# Shaping an Antibody Fv Against a HicB Family Antitoxin

## The Site and the Starting Antibody

The most distinctive feature of this site was a phenylalanine on a β-strand, an aromatic patch beside a helix rich in acidic residues. It belonged to the target, a type II toxin-antitoxin system HicB family antitoxin from Lactobacillaceae; antitoxins of this kind neutralize a partner toxin. The binder was an antibody Fv, with a heavy chain (HC) and a light chain (LC). Structures and outcomes alike were computed, not measured: a structure prediction model judged each interface, and those judgments were compared.

Target sequence: MVYKYYGTLAHNTEDNVWEVSFENFPEAVTFGETPADAYEQGKDVLMLALDGRTDFPEPATLKEHIKVDSRHYDQAFQLPFEVSKSEIISSVRH

Starting antibody, heavy and light variable domains: VH: QVQLVESGGGLVKPGGSLRLSCAASGFTFSLIRMSWVRQAPGKGLEWVGRIKSKSSGYTTDYAAPVKGRFTFSRDDSKNTLYLQMSSLKTEDTALYYCTTHPLQIKGSPKFGNYWGQGTLVTVSS VL: DIQMTQSPSSLSASVGDRVTITCRASQSVGFNLNWYQQKPGKAPKFLIYAASNLAGGVPSRFRGSGSGTDFTLTISSLQPEDFATYYCQQMTPKGGTFGQGTKVEIK

Residues were numbered sequentially along each chain, not by an antibody scheme. The distinctive phenylalanine was target Phe31. In the starting model both chains met it: HC Gln104 and Lys106 from one side, LC Phe31 and Asn32 from the other. On the neighboring helix, HC Arg33 hydrogen-bonded to target Gln41, HC Lys52 formed a salt bridge with Glu40, and HC Ser53, Ser55 and Ser56 hydrogen-bonded to Asp44. HC Leu31 rested against Met47, Leu48 and Asp51, while HC Leu103 covered Asp44 and Val45.

Mutations were tried in turn, each on the best design so far, the incumbent.

## Trial 1: LC N32P

The LC N32P variant was set against the incumbent, here the starting antibody, and its predicted binding was found to be indistinguishable. The incumbent stayed unchanged. Asn32, in CDR-L1, lay against target Phe31, and Pro32 did the same. The modelled pose shifted, however: LC Phe31 exchanged its contact with target Asp15 for one with Val17, and HC Lys106 lost its salt bridge with Glu19. Proline's nonpolar ring can sit against an aromatic side chain, which may be why the exchange cost nothing overall.

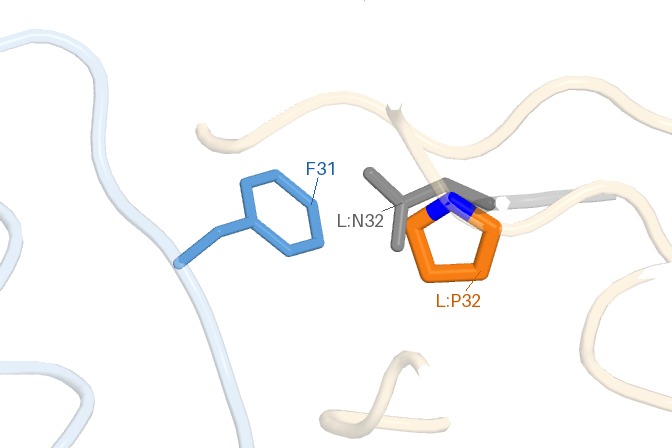
LC N32P, with the old side chain in gray, the new one in orange and target Phe31 in blue; the old binder is laid onto the new pose. Each close-up shows one of several predicted models, with close polar atoms joined by dashes; the text counts only contacts that most of the models share.

## Trial 2: HC L103V

Versus the incumbent, the HC L103V variant was probably much the weaker binder, according to the prediction. The mutation was not kept. Leu103, in CDR-H3, covered target Asp44 and Val45 on the helix. With valine there, the model offered no placement that could be trusted, so no new contacts can be described. Valine is also hydrophobic but smaller, and the likely inference is that it filled this part of the interface less well.

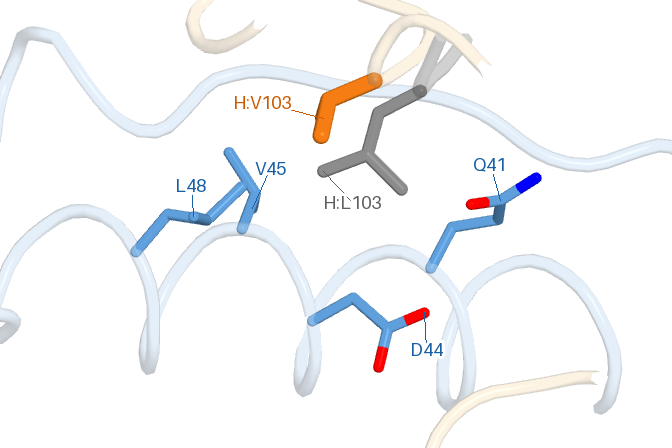
HC L103V, with target Gln41, Asp44, Val45 and Leu48.

## Trial 3: LC G30S and LC F31I

The model said that LC G30S and LC F31I together strengthened the interface with the target. The pair was carried forward in a new incumbent. Both positions lay in CDR-L1. Gly30 had made no lasting contact, and Ser30 came only loosely near target Asp15, Asn16, Val17 and Glu33. Ile31 touched the same two target residues as the phenylalanine it replaced, Asp15 and Phe31. Elsewhere, HC Ile32 gained a contact with target Leu48, HC Lys52 with Glu40 and LC Thr92 with Glu33, while HC Leu103 lost Val45. Isoleucine evidently could keep the hydrophobic contact with target Phe31, but the mutations came together, so the gain cannot be assigned to either.

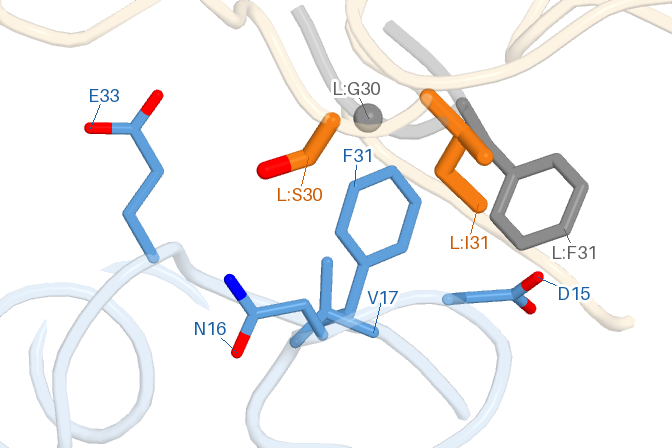
LC G30S and F31I, with target Asp15, Asn16, Val17, Phe31 and Glu33.

## Trial 4: HC Q104K

Where HC Q104K was made, this binder's predicted affinity was preserved. The incumbent was retained. Gln104, in CDR-H3, had hydrogen-bonded through its backbone to target Thr30, touched Phe31 and hydrogen-bonded to Gln41. Lys104 kept the Thr30 bond, added backbone hydrogen bonds to Phe31 and Gln41, and formed a salt bridge with Asp37. HC Lys110 lost a hydrogen bond to the backbone of Ala49. A positive charge plausibly suits Asp37, yet the contacts do not explain why the richer network brought no predicted gain.

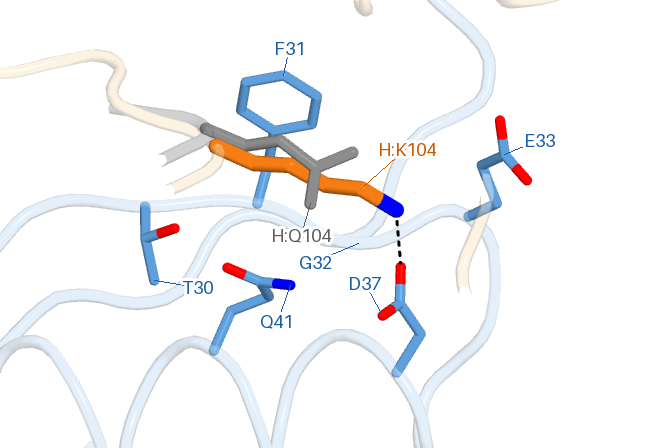
HC Q104K, with target Thr30, Phe31, Gly32, Glu33, Asp37 and Gln41.

## Trial 5: HC F27T

The effect of HC F27T on predicted binding was detrimental, though not drastically so. The mutation was dropped. Phe27, in CDR-H1, made only marginal contact with target His94, and Thr27 made no lasting contact at all. HC Asn79 moved against His94 instead, but HC Ile32 lost its contact with target Leu48. Threonine is smaller and more polar than phenylalanine, so the loss of aromatic bulk may have mattered, perhaps indirectly.

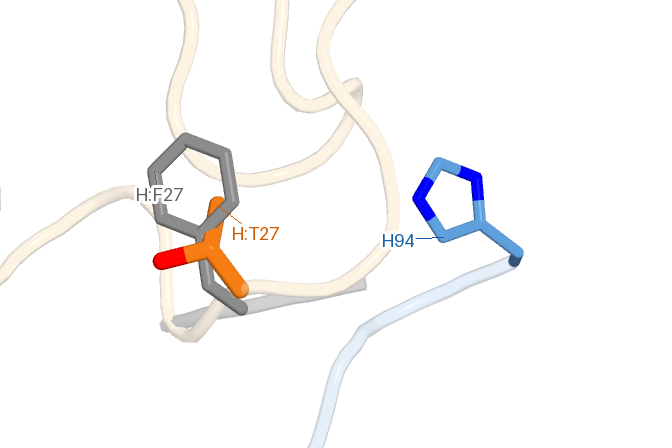
HC F27T, with target His94.

## Trial 6: HC R33W

The HC R33W variant was set against the incumbent, and its predicted binding was found to be far inferior. The incumbent remained in place. Arg33, in CDR-H1, now formed salt bridges with target Glu40 and Asp44 and a hydrogen bond with Gln41. For Trp33 the model reached no dependable arrangement. Tryptophan carries no positive charge, so it could not replace those salt bridges, a probable reason for the large predicted loss.

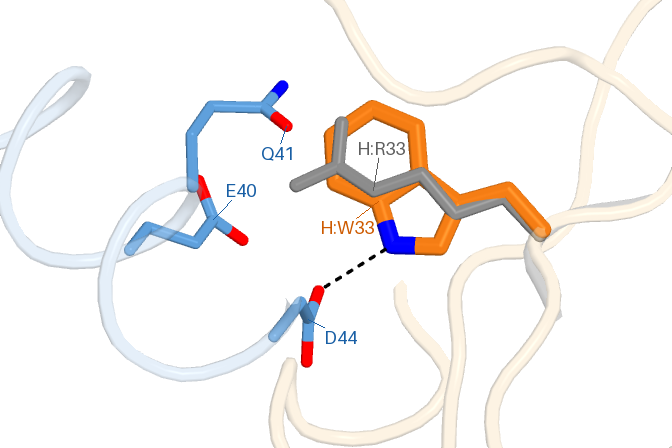
HC R33W, with target Glu40, Gln41 and Asp44.

## Trial 7: HC L31A

Versus the incumbent, the HC L31A variant was predicted to be much the weaker binder. It was not adopted. Leu31, also in CDR-H1, nestled against target Met47, Leu48 and Asp51. The alanine variant gave no pose firm enough to interpret. Alanine is much smaller than leucine, and the loss of hydrophobic surface facing Met47 and Leu48 probably contributed.

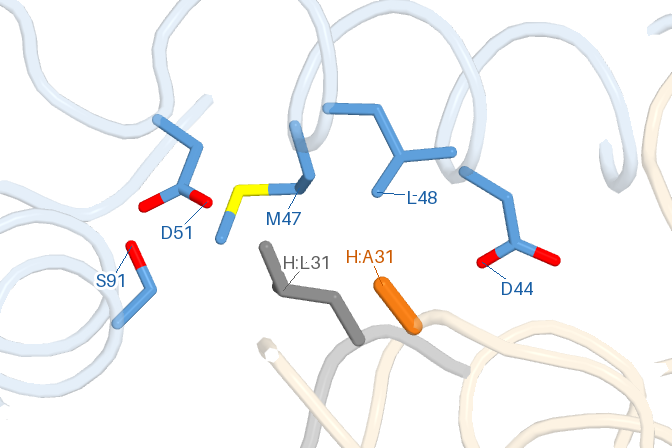
HC L31A, with target Asp44, Met47, Leu48, Asp51 and Ser91.

## Trial 8: HC F27L and HC K52P

The model said that HC F27L and HC K52P together greatly weakened the interface with the target. Neither was kept. Phe27 again lay at the fringe, near target His94, whereas Lys52, in CDR-H2, held a salt bridge with Glu40 and touched it as well. The double variant had no reliably modelled interface. Proline has no charge with which to answer Glu40, so losing that salt bridge may have weighed heavily. Still, the two mutations were not tested separately, and the blame cannot be divided.

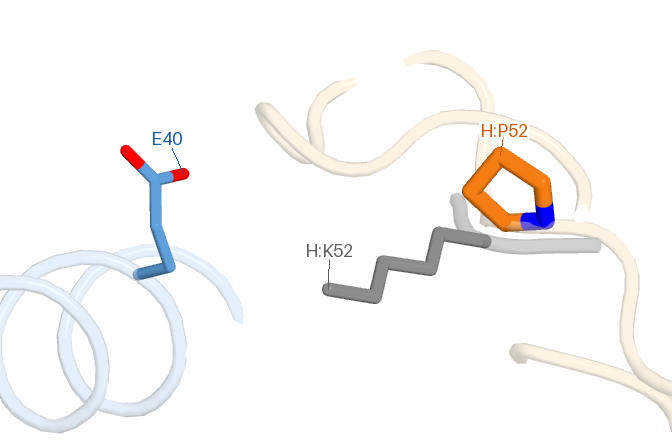
HC K52P, from the double mutation, with target Glu40.

## Trial 9: HC I32Y

Where HC I32Y was made, this binder's predicted affinity climbed. The tyrosine was carried forward in a new incumbent. Ile32, in CDR-H1, touched target Leu48, and so did Tyr32. The other changes lay elsewhere: HC Leu103 regained Val45, HC Gln104 formed a backbone-to-backbone hydrogen bond with Phe31, and HC Lys106 reached Val29. Against these, HC Lys52 and Ser56 lost packing contacts with Glu40, and HC Lys110 lost its hydrogen bond to the backbone of Ala49. Tyrosine's larger aromatic side chain may have supported the neighboring loops better, though its own contact shows no difference.

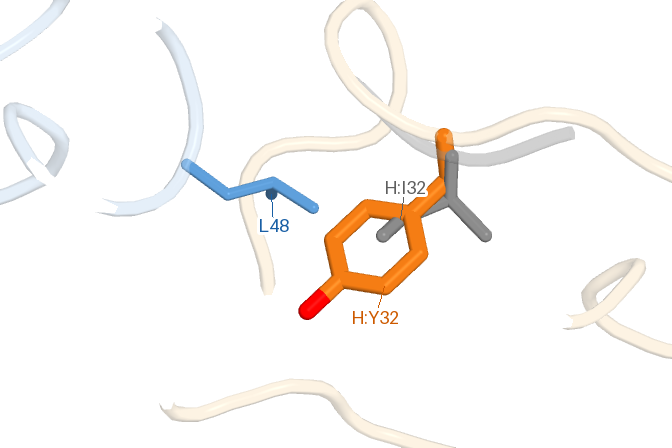
HC I32Y, with target Leu48.

## Trial 10: HC L103H

The effect of HC L103H on predicted binding was detrimental. The incumbent kept its leucine. His103 still met target Asp44 and Val45, and it added Thr30. Around it, however, HC Arg33 lost its salt bridge with Asp44, HC Lys106 lost Val29, and HC Gly107 lost a backbone-to-backbone hydrogen bond with Val29. Histidine is more polar than leucine and probably suited this partly hydrophobic spot less well, even with the direct contacts retained.

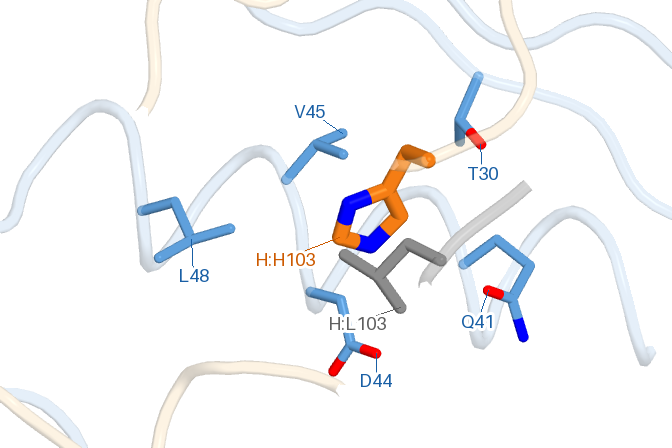
HC L103H, with target Thr30, Gln41, Asp44, Val45 and Leu48.

## Trial 11: LC S30P and LC P93N

The variant carrying LC S30P and LC P93N was set against the incumbent, and its predicted binding was found to be indistinguishable. Neither mutation was carried forward. In CDR-L1, the side chain of Ser30 had hydrogen-bonded to the backbone of target Asp15; Pro30 touched Val17 instead. In CDR-L3, Pro93 had touched Glu33 and Asp37, while Asn93 kept Asp37 and hydrogen-bonded to Glu33 through its backbone. Contacts were exchanged rather than simply lost, which may account for the balance, but the separate effects remain unknown.

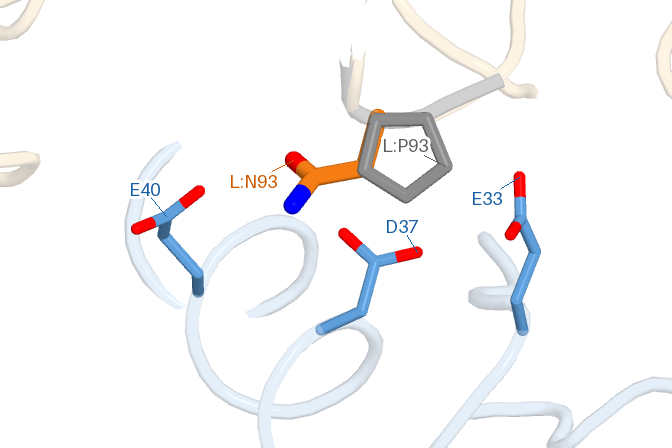
LC P93N, from the double mutation, with target Glu33, Asp37 and Glu40.

## Trial 12: LC P93R

Versus the incumbent, the LC P93R variant was probably an equally good binder, by the model's estimate. The proline stayed. Arg93 kept the contacts with target Glu33 and Asp37, gained a backbone hydrogen bond to Glu33 and formed a salt bridge with it. The opposite charges were compatible, but the contacts do not reveal why this brought no predicted advantage.

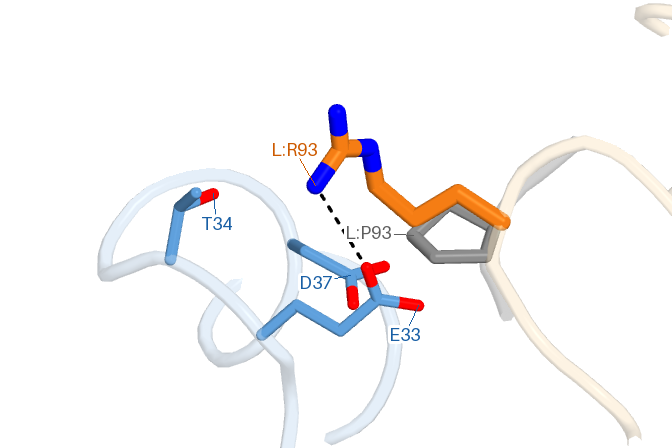
LC P93R, with target Glu33, Thr34 and Asp37.

## Trial 13: LC T92Y

The model said that LC T92Y left the interface with the target intact. The incumbent was unchanged. Thr92, in CDR-L3, only grazed target Glu33; Tyr92 made a fuller contact. Meanwhile HC Pro109 lost its contacts with Glu27 and Val45. The larger tyrosine could cover more of Glu33, but that local gain was perhaps offset by the losses on the heavy chain.

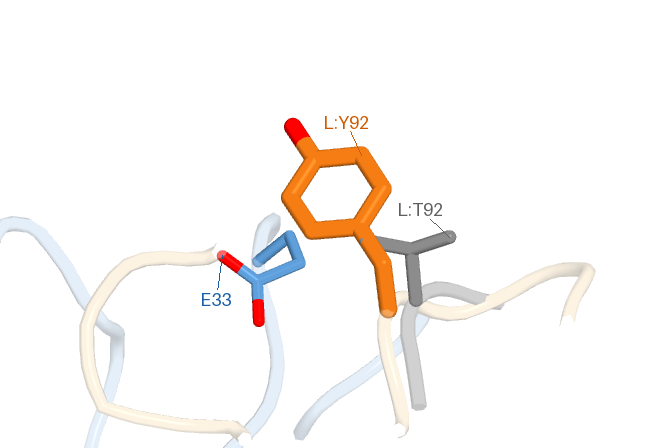
LC T92Y, with target Glu33.

## Trial 14: HC Y32L

Where HC Y32L was made, this binder's predicted affinity slipped a long way. Tyr32 was retained. Leu32 still touched target Leu48, and there were gains nearby: HC Leu103 also reached Leu48, HC Ile105 reached Val45, and HC Lys110 hydrogen-bonded to the backbone of Leu48. But HC Gln104 lost its backbone-to-backbone hydrogen bond with Phe31, and HC Lys106 lost its salt bridge with Asp15 and its packing against Glu19. Leucine lacks tyrosine's aromatic ring, which may have helped to hold this arrangement together.

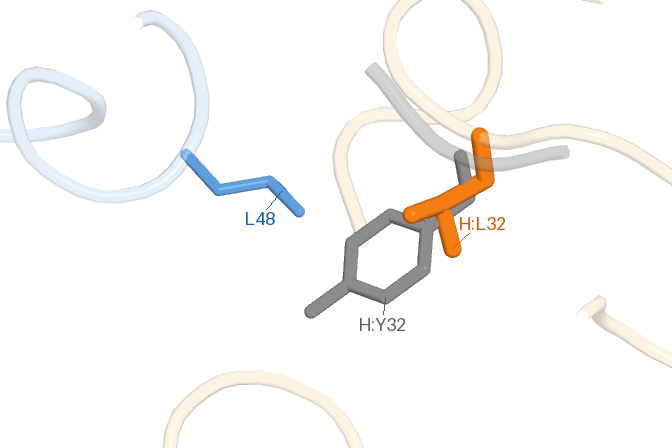
HC Y32L, with target Leu48.

## Trial 15: HC S55T

The effect of HC S55T on predicted binding was favorable. Threonine was carried forward in a new incumbent. Ser55, in CDR-H2, had hydrogen-bonded to target Asp44; Thr55 gave up that bond and rested against Lys43. HC Lys52 and Ser56 regained packing contacts with Glu40, and the side chain of HC Gln104 hydrogen-bonded to the backbone of Phe31. Threonine's extra methyl group may have favored contact with Lys43, with the other gains adding to the effect.

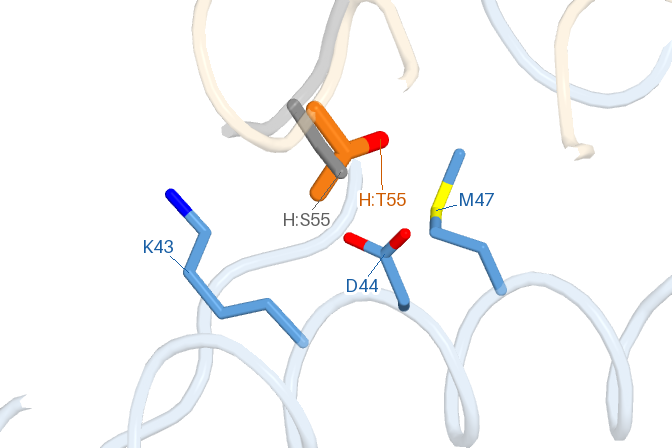
HC S55T, with target Lys43, Asp44 and Met47.

## Trial 16: HC H101R

The HC H101R variant was set against the incumbent, and its predicted binding was found to be far inferior. His101 was kept. Neither His101 nor Arg101, both in CDR-H3, made a lasting contact with the target. Yet HC Leu103 exchanged Asp44 for Leu48, and HC Gln104 lost its side-chain hydrogen bond to the backbone of Phe31 and its own backbone's bond to Gln41. Arginine is larger and more strongly charged, so it may have disturbed the loop from within; the contacts alone do not settle the cause.

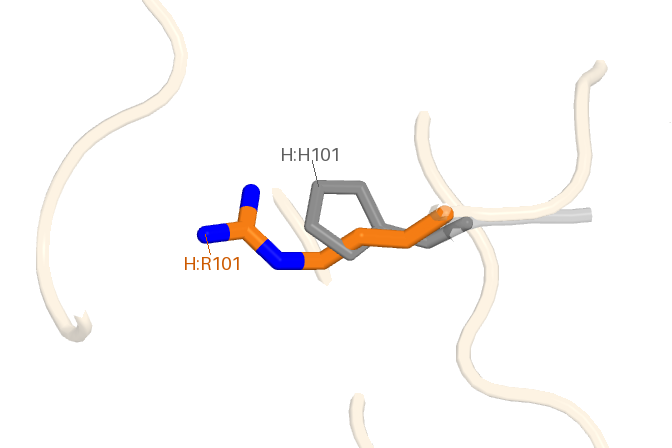
HC H101R; no target residue is close enough to be drawn.

## The Final Design

The overall best was the incumbent from Trial 15, carrying HC I32Y and S55T with LC G30S and F31I. It was predicted to bind far better than the starting antibody, and its interface was modelled with confidence.

Final antibody, heavy and light variable domains: VH: QVQLVESGGGLVKPGGSLRLSCAASGFTFSLYRMSWVRQAPGKGLEWVGRIKSKTSGYTTDYAAPVKGRFTFSRDDSKNTLYLQMSSLKTEDTALYYCTTHPLQIKGSPKFGNYWGQGTLVTVSS VL: DIQMTQSPSSLSASVGDRVTITCRASQSVSINLNWYQQKPGKAPKFLIYAASNLAGGVPSRFRGSGSGTDFTLTISSLQPEDFATYYCQQMTPKGGTFGQGTKVEIK

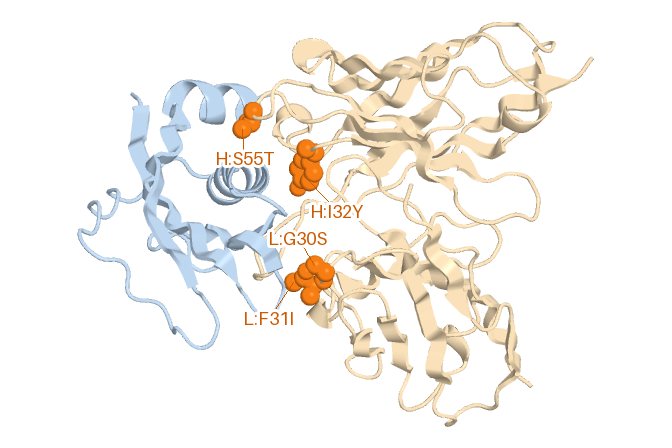
The whole final complex, with the target in pale blue, the binder in pale orange and the side chains that differ from the start as orange spheres.

## What This Target Wants from a Binder

The predictions favored a heavy chain that answered the acidic helix with positive charge and covered its hydrophobic residues. HC position 33 favored arginine, facing target Glu40 and Asp44; tryptophan was a poor substitute. Lysine at HC 52 met Glu40, and proline there is best avoided, although that evidence came from a double mutation.

Leucine was favored at HC 31, against Met47 and Leu48, and at HC 103, against Asp44 and Val45. Alanine at the first, and valine or histidine at the second, were predicted to cost binding. At HC 32, beside Leu48, tyrosine was preferred to isoleucine and leucine, and at HC 55, beside Lys43, threonine was preferred to serine.

Around target Phe31, the favored light chain carried Ser30 and Ile31, though their shares were never separated. HC 104 accepted glutamine or lysine, and LC 32, 92 and 93 also tolerated change, so extra contacts there, even salt bridges, did not guarantee a predicted gain. Finally, HC 27 and 101 warn against treating residues with little or no target contact as free to vary: threonine at the first and arginine at the second were both predicted to weaken binding.